# Variants of a minibinder against shikimate kinase

The target was shikimate kinase from Curtobacterium.

Target sequence: MRPLILSGGPAVGKTTCARALAVTQERAAYLDGDDIRQLVVSGAATPWSGPEGQAQHELAARNTAALARNLLADGFTVTASDVVTAEVLPVYRAQLPECFIVHLAIGLDEARARATTRPVYITDEEFELLHRITATPPAVDLVIDVSGMTVEEQVDRIRDAWAGATPGVR

Starting binder: SAALERARNALETAERQAAVDSEEMRRELAKAIAVGKDAVPIIAKLRVLERVQADYRAGDLDEHDMRKHVRQVAIRLLPLVQ

Folding the sequences together gives this model.
Amino acid sequence: MRPLILSGGPAVGKTTCARALAVTQERAAYLDGDDIRQLVVSGAATPWSGPEGQAQHELAARNTAALARNLLADGFTVTASDVVTAEVLPVYRAQLPECFIVHLAIGLDEARARATTRPVYITDEEFELLHRITATPPAVDLVIDVSGMTVEEQVDRIRDAWAGATPGVR
Amino acid sequence: SAALERARNALETAERQAAVDSEEMRRELAKAIAVGKDAVPIIAKLRVLERVQADYRAGDLDEHDMRKHVRQVAIRLLPLVQ
């Protein structure tokens, strides 16, 4: 299986789906982009807070790709969640060229409704900002509109696309 | 510099006490308001910290996830109080 990266805005289900897909595999690892970013314990900056935040987000993508390469070399399937912006996409294309990047798209109102039952620990203003930042994805491999889908439907749709993505030329 | 120091103390207190008496946070916020800091974004972020704590007490977050979320909010809050 190609390493899978799920992207999207807040409350779209990228973390939930990436975890669910990993646990269905015989030997798999899930890489959480927030966990990778939090390896920086001093001098941390949020990804949307200027040049340092952007640089740290790109660094986190390089670290995610490095961990993914190690896991793949040991025969693990890899899923990851990350906000793949125009600045981050080239990092994955350079550092993990075989990855399959899926962007989950949803409208703001539905994203907010989902957040009432699965909390997202950001302010309303931050929610809208992150939704706006992610509304127009860069040239990822697939965009799925998840409006009206249950988590199970999202997982099934992503699984079918992931399985249909033929292993890349080596 | 005194306003910055008080606001930094409120942030450090919130991190340390994750499960903590909101009265101290209200007192530190009042000090920040008195020196003219924009309180609206600070209050909004402090409410997110309170929600993280409430979910931790309810058993919906383990300690690792609670600390992770506290750190993320603190990183976003820090520039507002400096």
């Amino acid at each position: 299986m190609r390493p899978l990266i799920l992207s999207g805005g807040p409350a779209v289900g990228k973390t939930t789906c990436a975890r669910a897909l990993a646990v269905t595999q015989e030997r798999a690892a899930y890489l959480d982009g927030d966990d990778i970013r939090q390896l920086v314990v001093s001098g941390a900056a949020t990804p949307w807070s200027g040049p340092e935040g952007q640089a740290q987000h790109e660094l986190a993508a390089r670290n995610t790709a490095a961990l993914a390469r190690n896991l793949l070399a040991d025969g693990f399937t890899v899923t990851a969640s990350d906000v793949v912006t125009a600045e981050v996409l080239p990092v994955y294309r350079a550092q993990l060229p075989e990855c399959f990047i899926v962007h989950l798209a949803i409208g703001l109102d539905e994203a907010r409704a989902r957040a009432t039952t699965r909390p997202v620990y950001i302010t309303d203003e931050e929610f809208e900002l992150l939704h706006r930042i992610t509304a127009t994805p860069p040239a990822v491999d697939l965009v799925i509109d998840v409006s009206g889908m249950t988590v199970e439907e999202q997982v099934d749709r992503i699984r079918d696309a992931w399985a249909g993505a033929t292993p890349g030329v080596r | 510099s005194a306003a910055l120091e008080r606001a930094r103390n409120a942030l450090e207190t919130a991190e340390r006490q994750a499960a903590v008496d909101s009265e101290e946070m209200r007192r530190e916020l009042a000090k920040a308001i008195a020196v003219g800091k924009d309180a609206v974004p600070i209050i909004a972020k402090l409410r997110v910290l309170e929600r993280v704590q409430a979910d931790y007490r309810a058993g919906d977050l383990d300690e690792h996830d609670m600390r992770k979320h506290v750190r993320q909010v603190a990183i976003r809050l820090l520039p507002l109080v400096q």

All structures and binding outcomes here were predicted by a computer model assessing the interface, and none was measured.

1. The first mutant put aspartate in place of Ala44, which rested against the target's Thr123 from the binder's third helix. It scored below the starting design, which remained the incumbent. Aspartate still met Thr123, so the likely cost was bringing a charge, which prefers water, into a close packing contact.

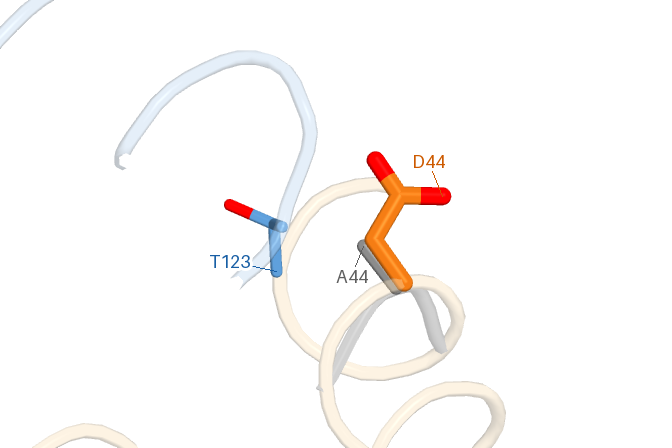
Aspartate (orange) in place of the binder's Ala44 (gray), beside the target's Thr123 (blue). Throughout, dashed lines are the polar contacts of just the one model drawn; the text goes by what most predictions agree on, which may be fewer bonds.

2. Asparagine went in place of Val52, a third-helix residue lying against the target's Tyr121. The mutant scored far below the incumbent, and the model could not place it reliably. The binder's Val48, Arg51, Asp55, Leu61 and His69 also surrounded that tyrosine, and a polar amide probably spoiled the hydrophobic lining of this pocket.

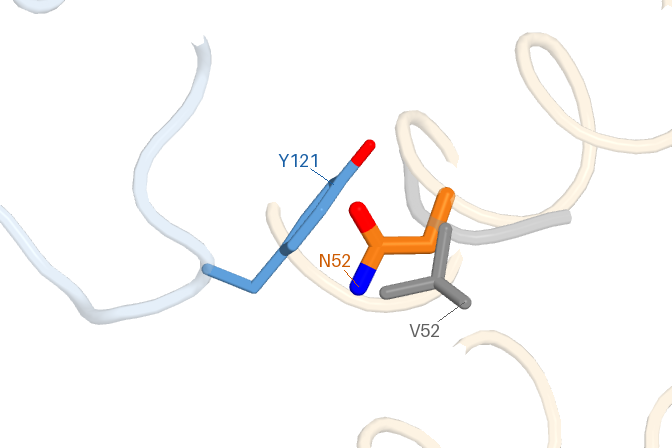
Asparagine in place of Val52, laid onto the earlier design's pose, with the target's Tyr121.

3. Two swaps came together: glutamine in place of Glu15, a first-helix residue with no steady target contact, and valine in place of Ile75, which met the target's Ala44 and Ala45 from the fourth helix. The mutant scored above the incumbent and replaced it. Gln15 hydrogen-bonded to the backbone of the target's Val40 and Val41, Val75 kept both alanine contacts, and the binder's Arg71 gained a hydrogen bond to the target's Gln38. An amide can donate to backbone carbonyls where a carboxylate cannot, and valine may have fitted more easily, but neither swap was tested alone.

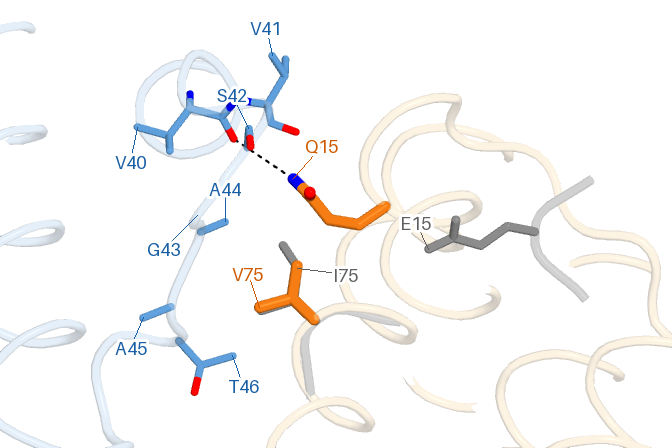
Glutamine in place of Glu15 and valine in place of Ile75, with the target's Val40 through Thr46.

4. Methionine was tried in place of Val75, opposite the target's Ala44 and Ala45. This scored below the incumbent. The longer chain also reached the target's Thr46, but the binder's Gln15 lost its bond to the target's Val41 backbone, suggesting that the extra length nudged the binder away from this loop.

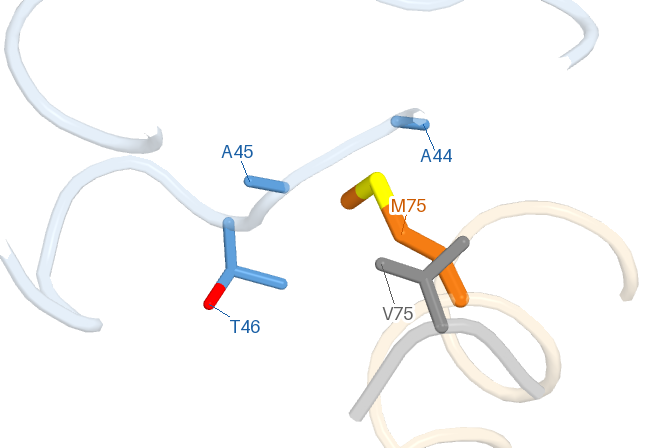
Methionine in place of Val75, with the target's Ala44, Ala45 and Thr46.

5. The next mutant had tyrosine in place of Gln72, a fourth-helix residue that only grazed the target's Asp34 and Gln38. It scored below the incumbent. The ring brushed the target's Arg37, Gln38, Thr46, Pro47 and Trp48 without settling against them. Meanwhile the binder's Lys68 lost its salt bridge to the target's Asp32, its packing against Asp34 and its backbone hydrogen bond to Gln38. The added bulk apparently disturbed better contacts than it made.

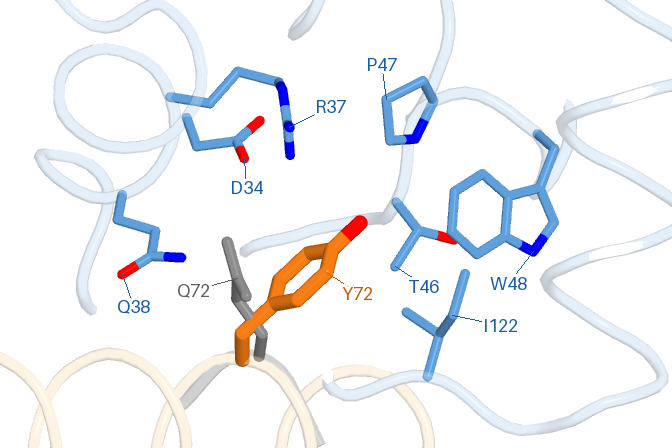
Tyrosine in place of Gln72, with target residues including Asp34, Arg37, Gln38 and Trp48.

6. Tyrosine went in place of Arg71, which lay against the target's Gln38 from the fourth helix and hydrogen-bonded to it. The result scored below the incumbent. Tyrosine kept the packing and bonded to the target's Val40 backbone, but the hydrogen bonds to Gln38 from binder positions 71 and 68 both disappeared. The new bond probably did not repay that loss.

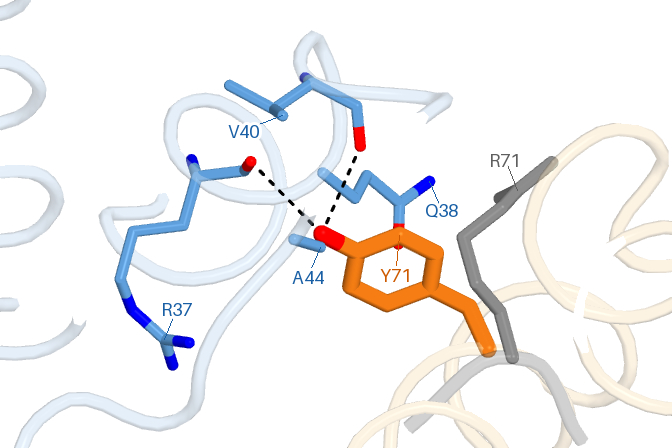
Tyrosine in place of Arg71, with the target's Arg37, Gln38, Val40 and Ala44.

7. This mutant combined threonine in place of Asp55 with arginine in place of Gln72. Asp55, on the third helix, had touched and hydrogen-bonded to the target's Tyr121, while Gln72 had skimmed the target's Asp34 and Gln38. The pair scored far below the incumbent and gave no dependable model of the complex. Losing the carboxylate that held the tyrosine was a plausible cause, though crowding by arginine could also have contributed.

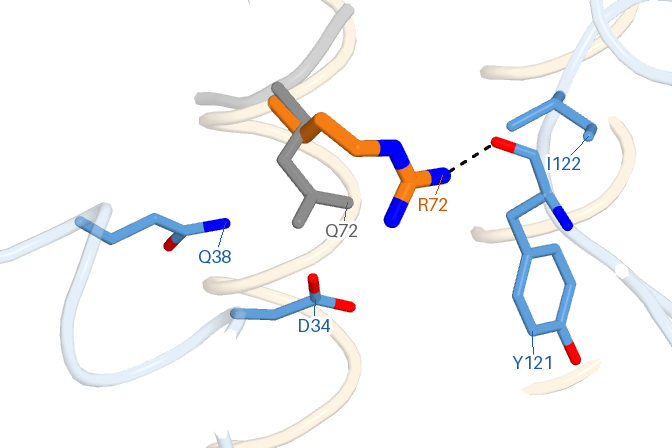
Arginine in place of Gln72, with the target's Asp34, Gln38, Tyr121 and Ile122.

8. Tryptophan was put in place of Val75, which sat against the target's Ala44 and Ala45. The mutant scored far below the incumbent. Of the two alanines, tryptophan kept only Ala44. The binder's Gln15 lost its bond to the target's Val41, and Lys68 lost its packing against the target's Asp34 and its backbone bond to Gln38. The rigid indole seemed too large to let the neighbouring residues seat properly.

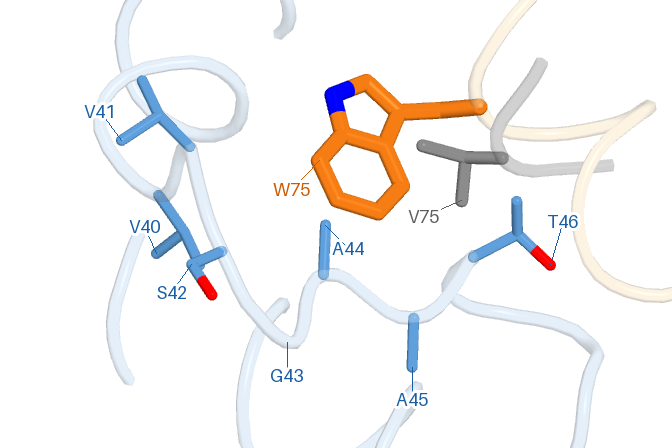
Tryptophan in place of Val75, with the target's Val40 through Thr46.

9. On the third helix, tryptophan went in place of Arg51, then in light contact with the target's Val120, Tyr121 and Ile122. It scored far below the incumbent, and no trustworthy arrangement emerged. Arginine's slight contacts did not explain so large a drop, although a broad ring might have obstructed the pocket for Tyr121.

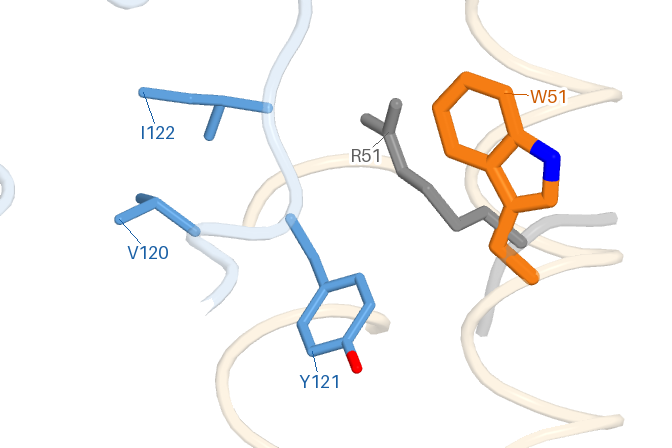
Tryptophan in place of Arg51, laid onto the earlier design's pose, with the target's Val120, Tyr121 and Ile122.

10. Asparagine was tried in place of Lys68 on the fourth helix. The lysine had formed salt bridges with the target's Asp32 and Asp35, leaned on Asp34 and Gln38, and made a backbone hydrogen bond to Gln38. This mutant scored below the incumbent. Asparagine scarcely reached Gln38, presumably lacking the length and charge for this acidic patch, and the binder's Gln15 lost its bond to the target's Val41. New contacts from the binder's Arg51 and Gln72, to the target's Val120 backbone and Gln38 respectively, did not compensate.

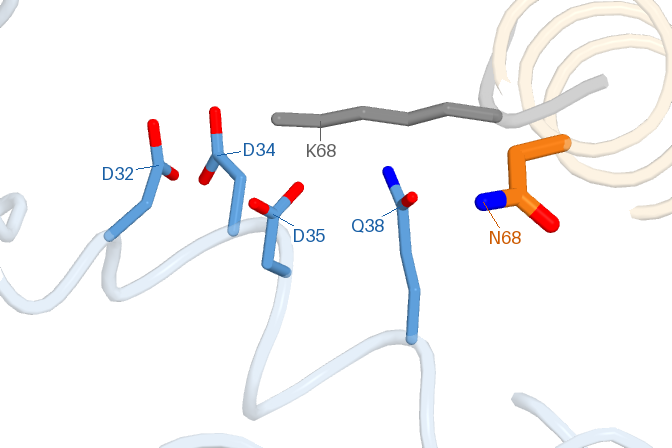
Asparagine in place of Lys68, with the target's Asp32, Asp34, Asp35 and Gln38.

11. Glycine went in place of Ala18, a binder loop residue with no lasting target contact. The mutant scored above the incumbent, and the swap was carried forward. Glycine made no steady contact either, though the binder's Arg76 now packed against the target's Glu126. That contact had also appeared in lower-scoring mutants, so it hardly explained the gain. Glycine may simply have relaxed the loop.

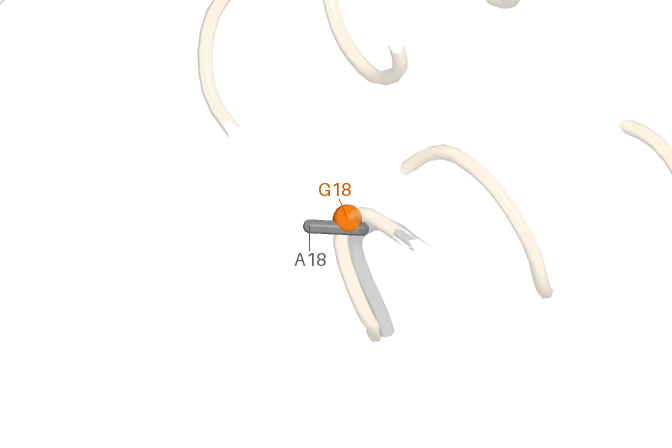
Glycine in place of Ala18, with no target residue near enough to draw.

12. Leucine went in place of both Val48 and Lys68. From the third helix, Val48 had lain across the target's Tyr121, Ile122 and Thr123, while Lys68 had bridged to the target's Asp32 and Asp35 and touched Asp34 and Gln38. The double mutant scored below the incumbent. Leu48 kept valine's partners and Leu68 kept Asp34 and Gln38, but the salt bridges were gone. Either the lost charge or the extra bulk at position 48 could have been responsible.

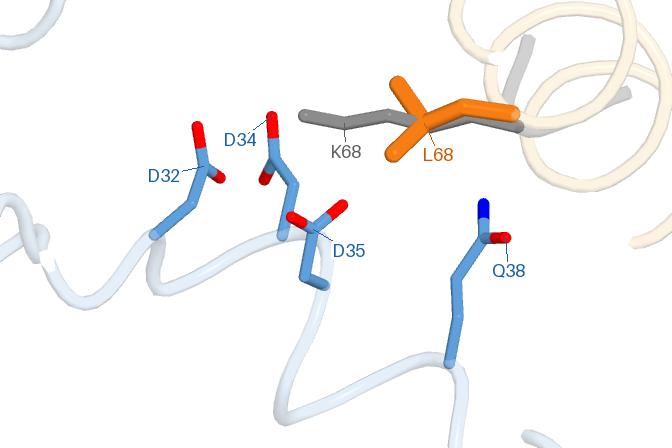
Leucine in place of Lys68, with the target's Asp32, Asp34, Asp35 and Gln38.

13. Glutamine was put in place of Lys45, a third-helix residue salt-bridged to the target's Glu126. Scoring above the incumbent, this mutant took its place. Gln45 hydrogen-bonded to Glu126 and also rested against the target's Thr123. Elsewhere, Lys68 lost its bridge to the target's Asp35, and Arg76 its packing against the target's Trp48 and Glu126. Because the binder's Arg76 already paired with that glutamate's charge, a neutral amide may have suited the spot better than a second cation.

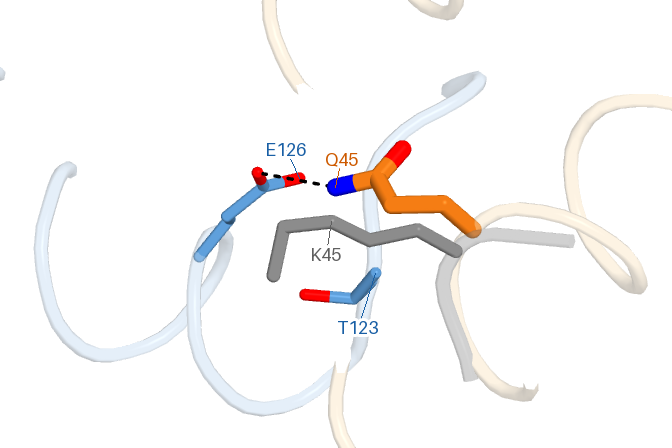
Glutamine in place of Lys45, with the target's Thr123 and Glu126.

14. Tyrosine was tried in place of Val20, a binder loop residue without a steady partner on the target. It scored about level with the incumbent and was not kept. The ring found no partner either, and although the binder's Arg76 picked up packing against the target's Thr46 and Trp48, this brought no evident benefit.

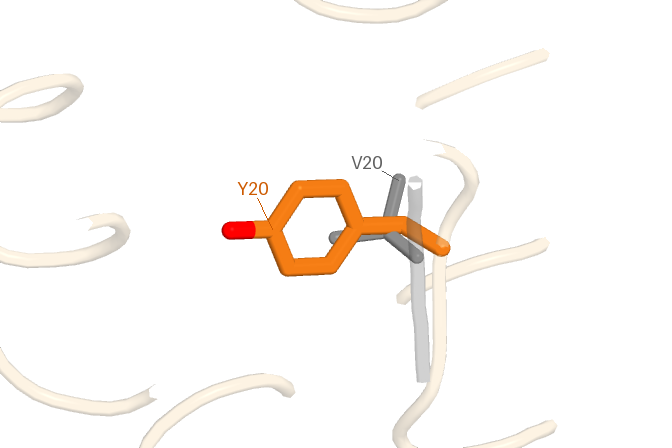
Tyrosine in place of Val20, with no target residue close enough to show.

15. Lysine went in place of Arg76, which reached from the fourth helix to hydrogen-bond with the target's Tyr121 backbone and form a salt bridge with Glu126. The mutant scored much the same as the incumbent, so arginine stayed. Lysine gave up the backbone bond but kept the bridge and lay against the target's Thr46, Trp48 and Glu126. Either long, positive side chain seemed to serve.

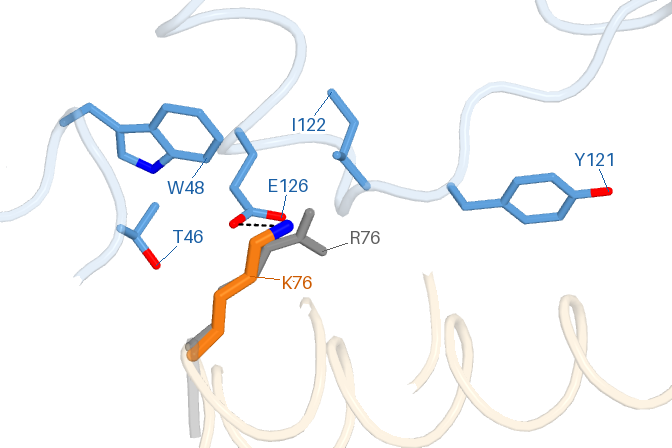
Lysine in place of Arg76, with the target's Thr46, Trp48, Tyr121, Ile122 and Glu126.

16. Tyrosine was put in place of Val75, still seated against the target's Ala44 and Ala45. This scored far below the incumbent. Tyrosine added contact with the target's Thr46 and a hydrogen bond to the Ala45 backbone. Along the same binder helix, however, His64 lost its hydrogen bond to the target's Asp35, while Lys68's backbone bond and Arg71's packing with the target's Gln38 both went. As with methionine and tryptophan, a large residue here appeared to lever other contacts apart.

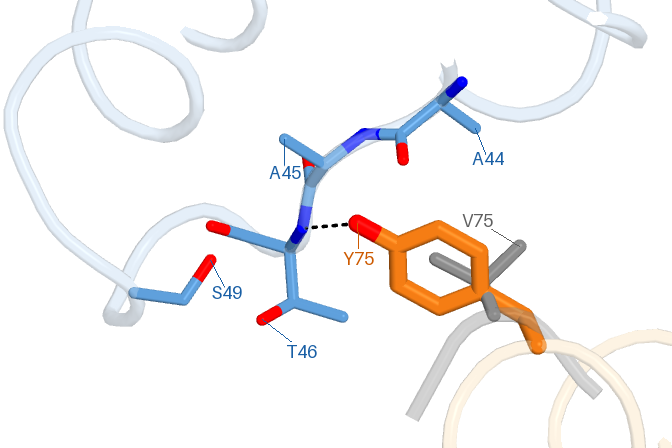
Tyrosine in place of Val75, with the target's Ala44, Ala45, Thr46 and Ser49.

The best design was mutant 13, carrying Gln15, Gly18, Gln45 and Val75. It scored far above the start, and its interface was predicted with confidence.

Final binder: SAALERARNALETAQRQGAVDSEEMRRELAKAIAVGKDAVPIIAQLRVLERVQADYRAGDLDEHDMRKHVRQVAVRLLPLVQ

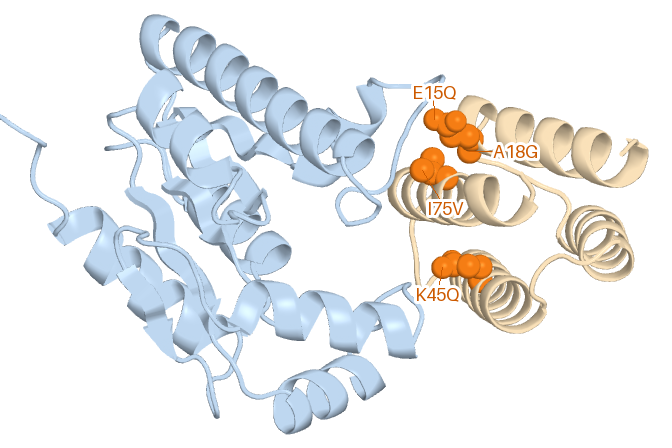
The final complex, with the target pale blue, the binder pale orange and the side chains that differ from the start as orange spheres.

The predictions favored a binder that enclosed the target's Tyr121 with Val48, Arg51, Val52, Asp55, Leu61 and His69. This pocket did best with a hydrophobic residue at 52 and arginine rather than tryptophan at 51, while Asp55 supplied a hydrogen bond. Beside the target's Thr123 and Glu126, the preferred binder residues were alanine over aspartate at 44, glutamine over lysine at 45, and a long cation at 76.

Across the target's Asp32 to Gln38, the predictions favored the binder's Lys68, Arg71 and Gln72, long polar side chains joined by His64, although Lys68's salt bridges did not persist in the final model. Against the target's Val40 to Ala45 loop, they favored a hydrogen-bonding amide at binder position 15 together with a compact valine at 75. Away from the interface, glycine was preferred at 18. The things to avoid were a polar residue at 52, a short one at 68, aromatic rings at 51, 71 or 72, and large side chains at 75, where any contacts gained locally came with losses elsewhere.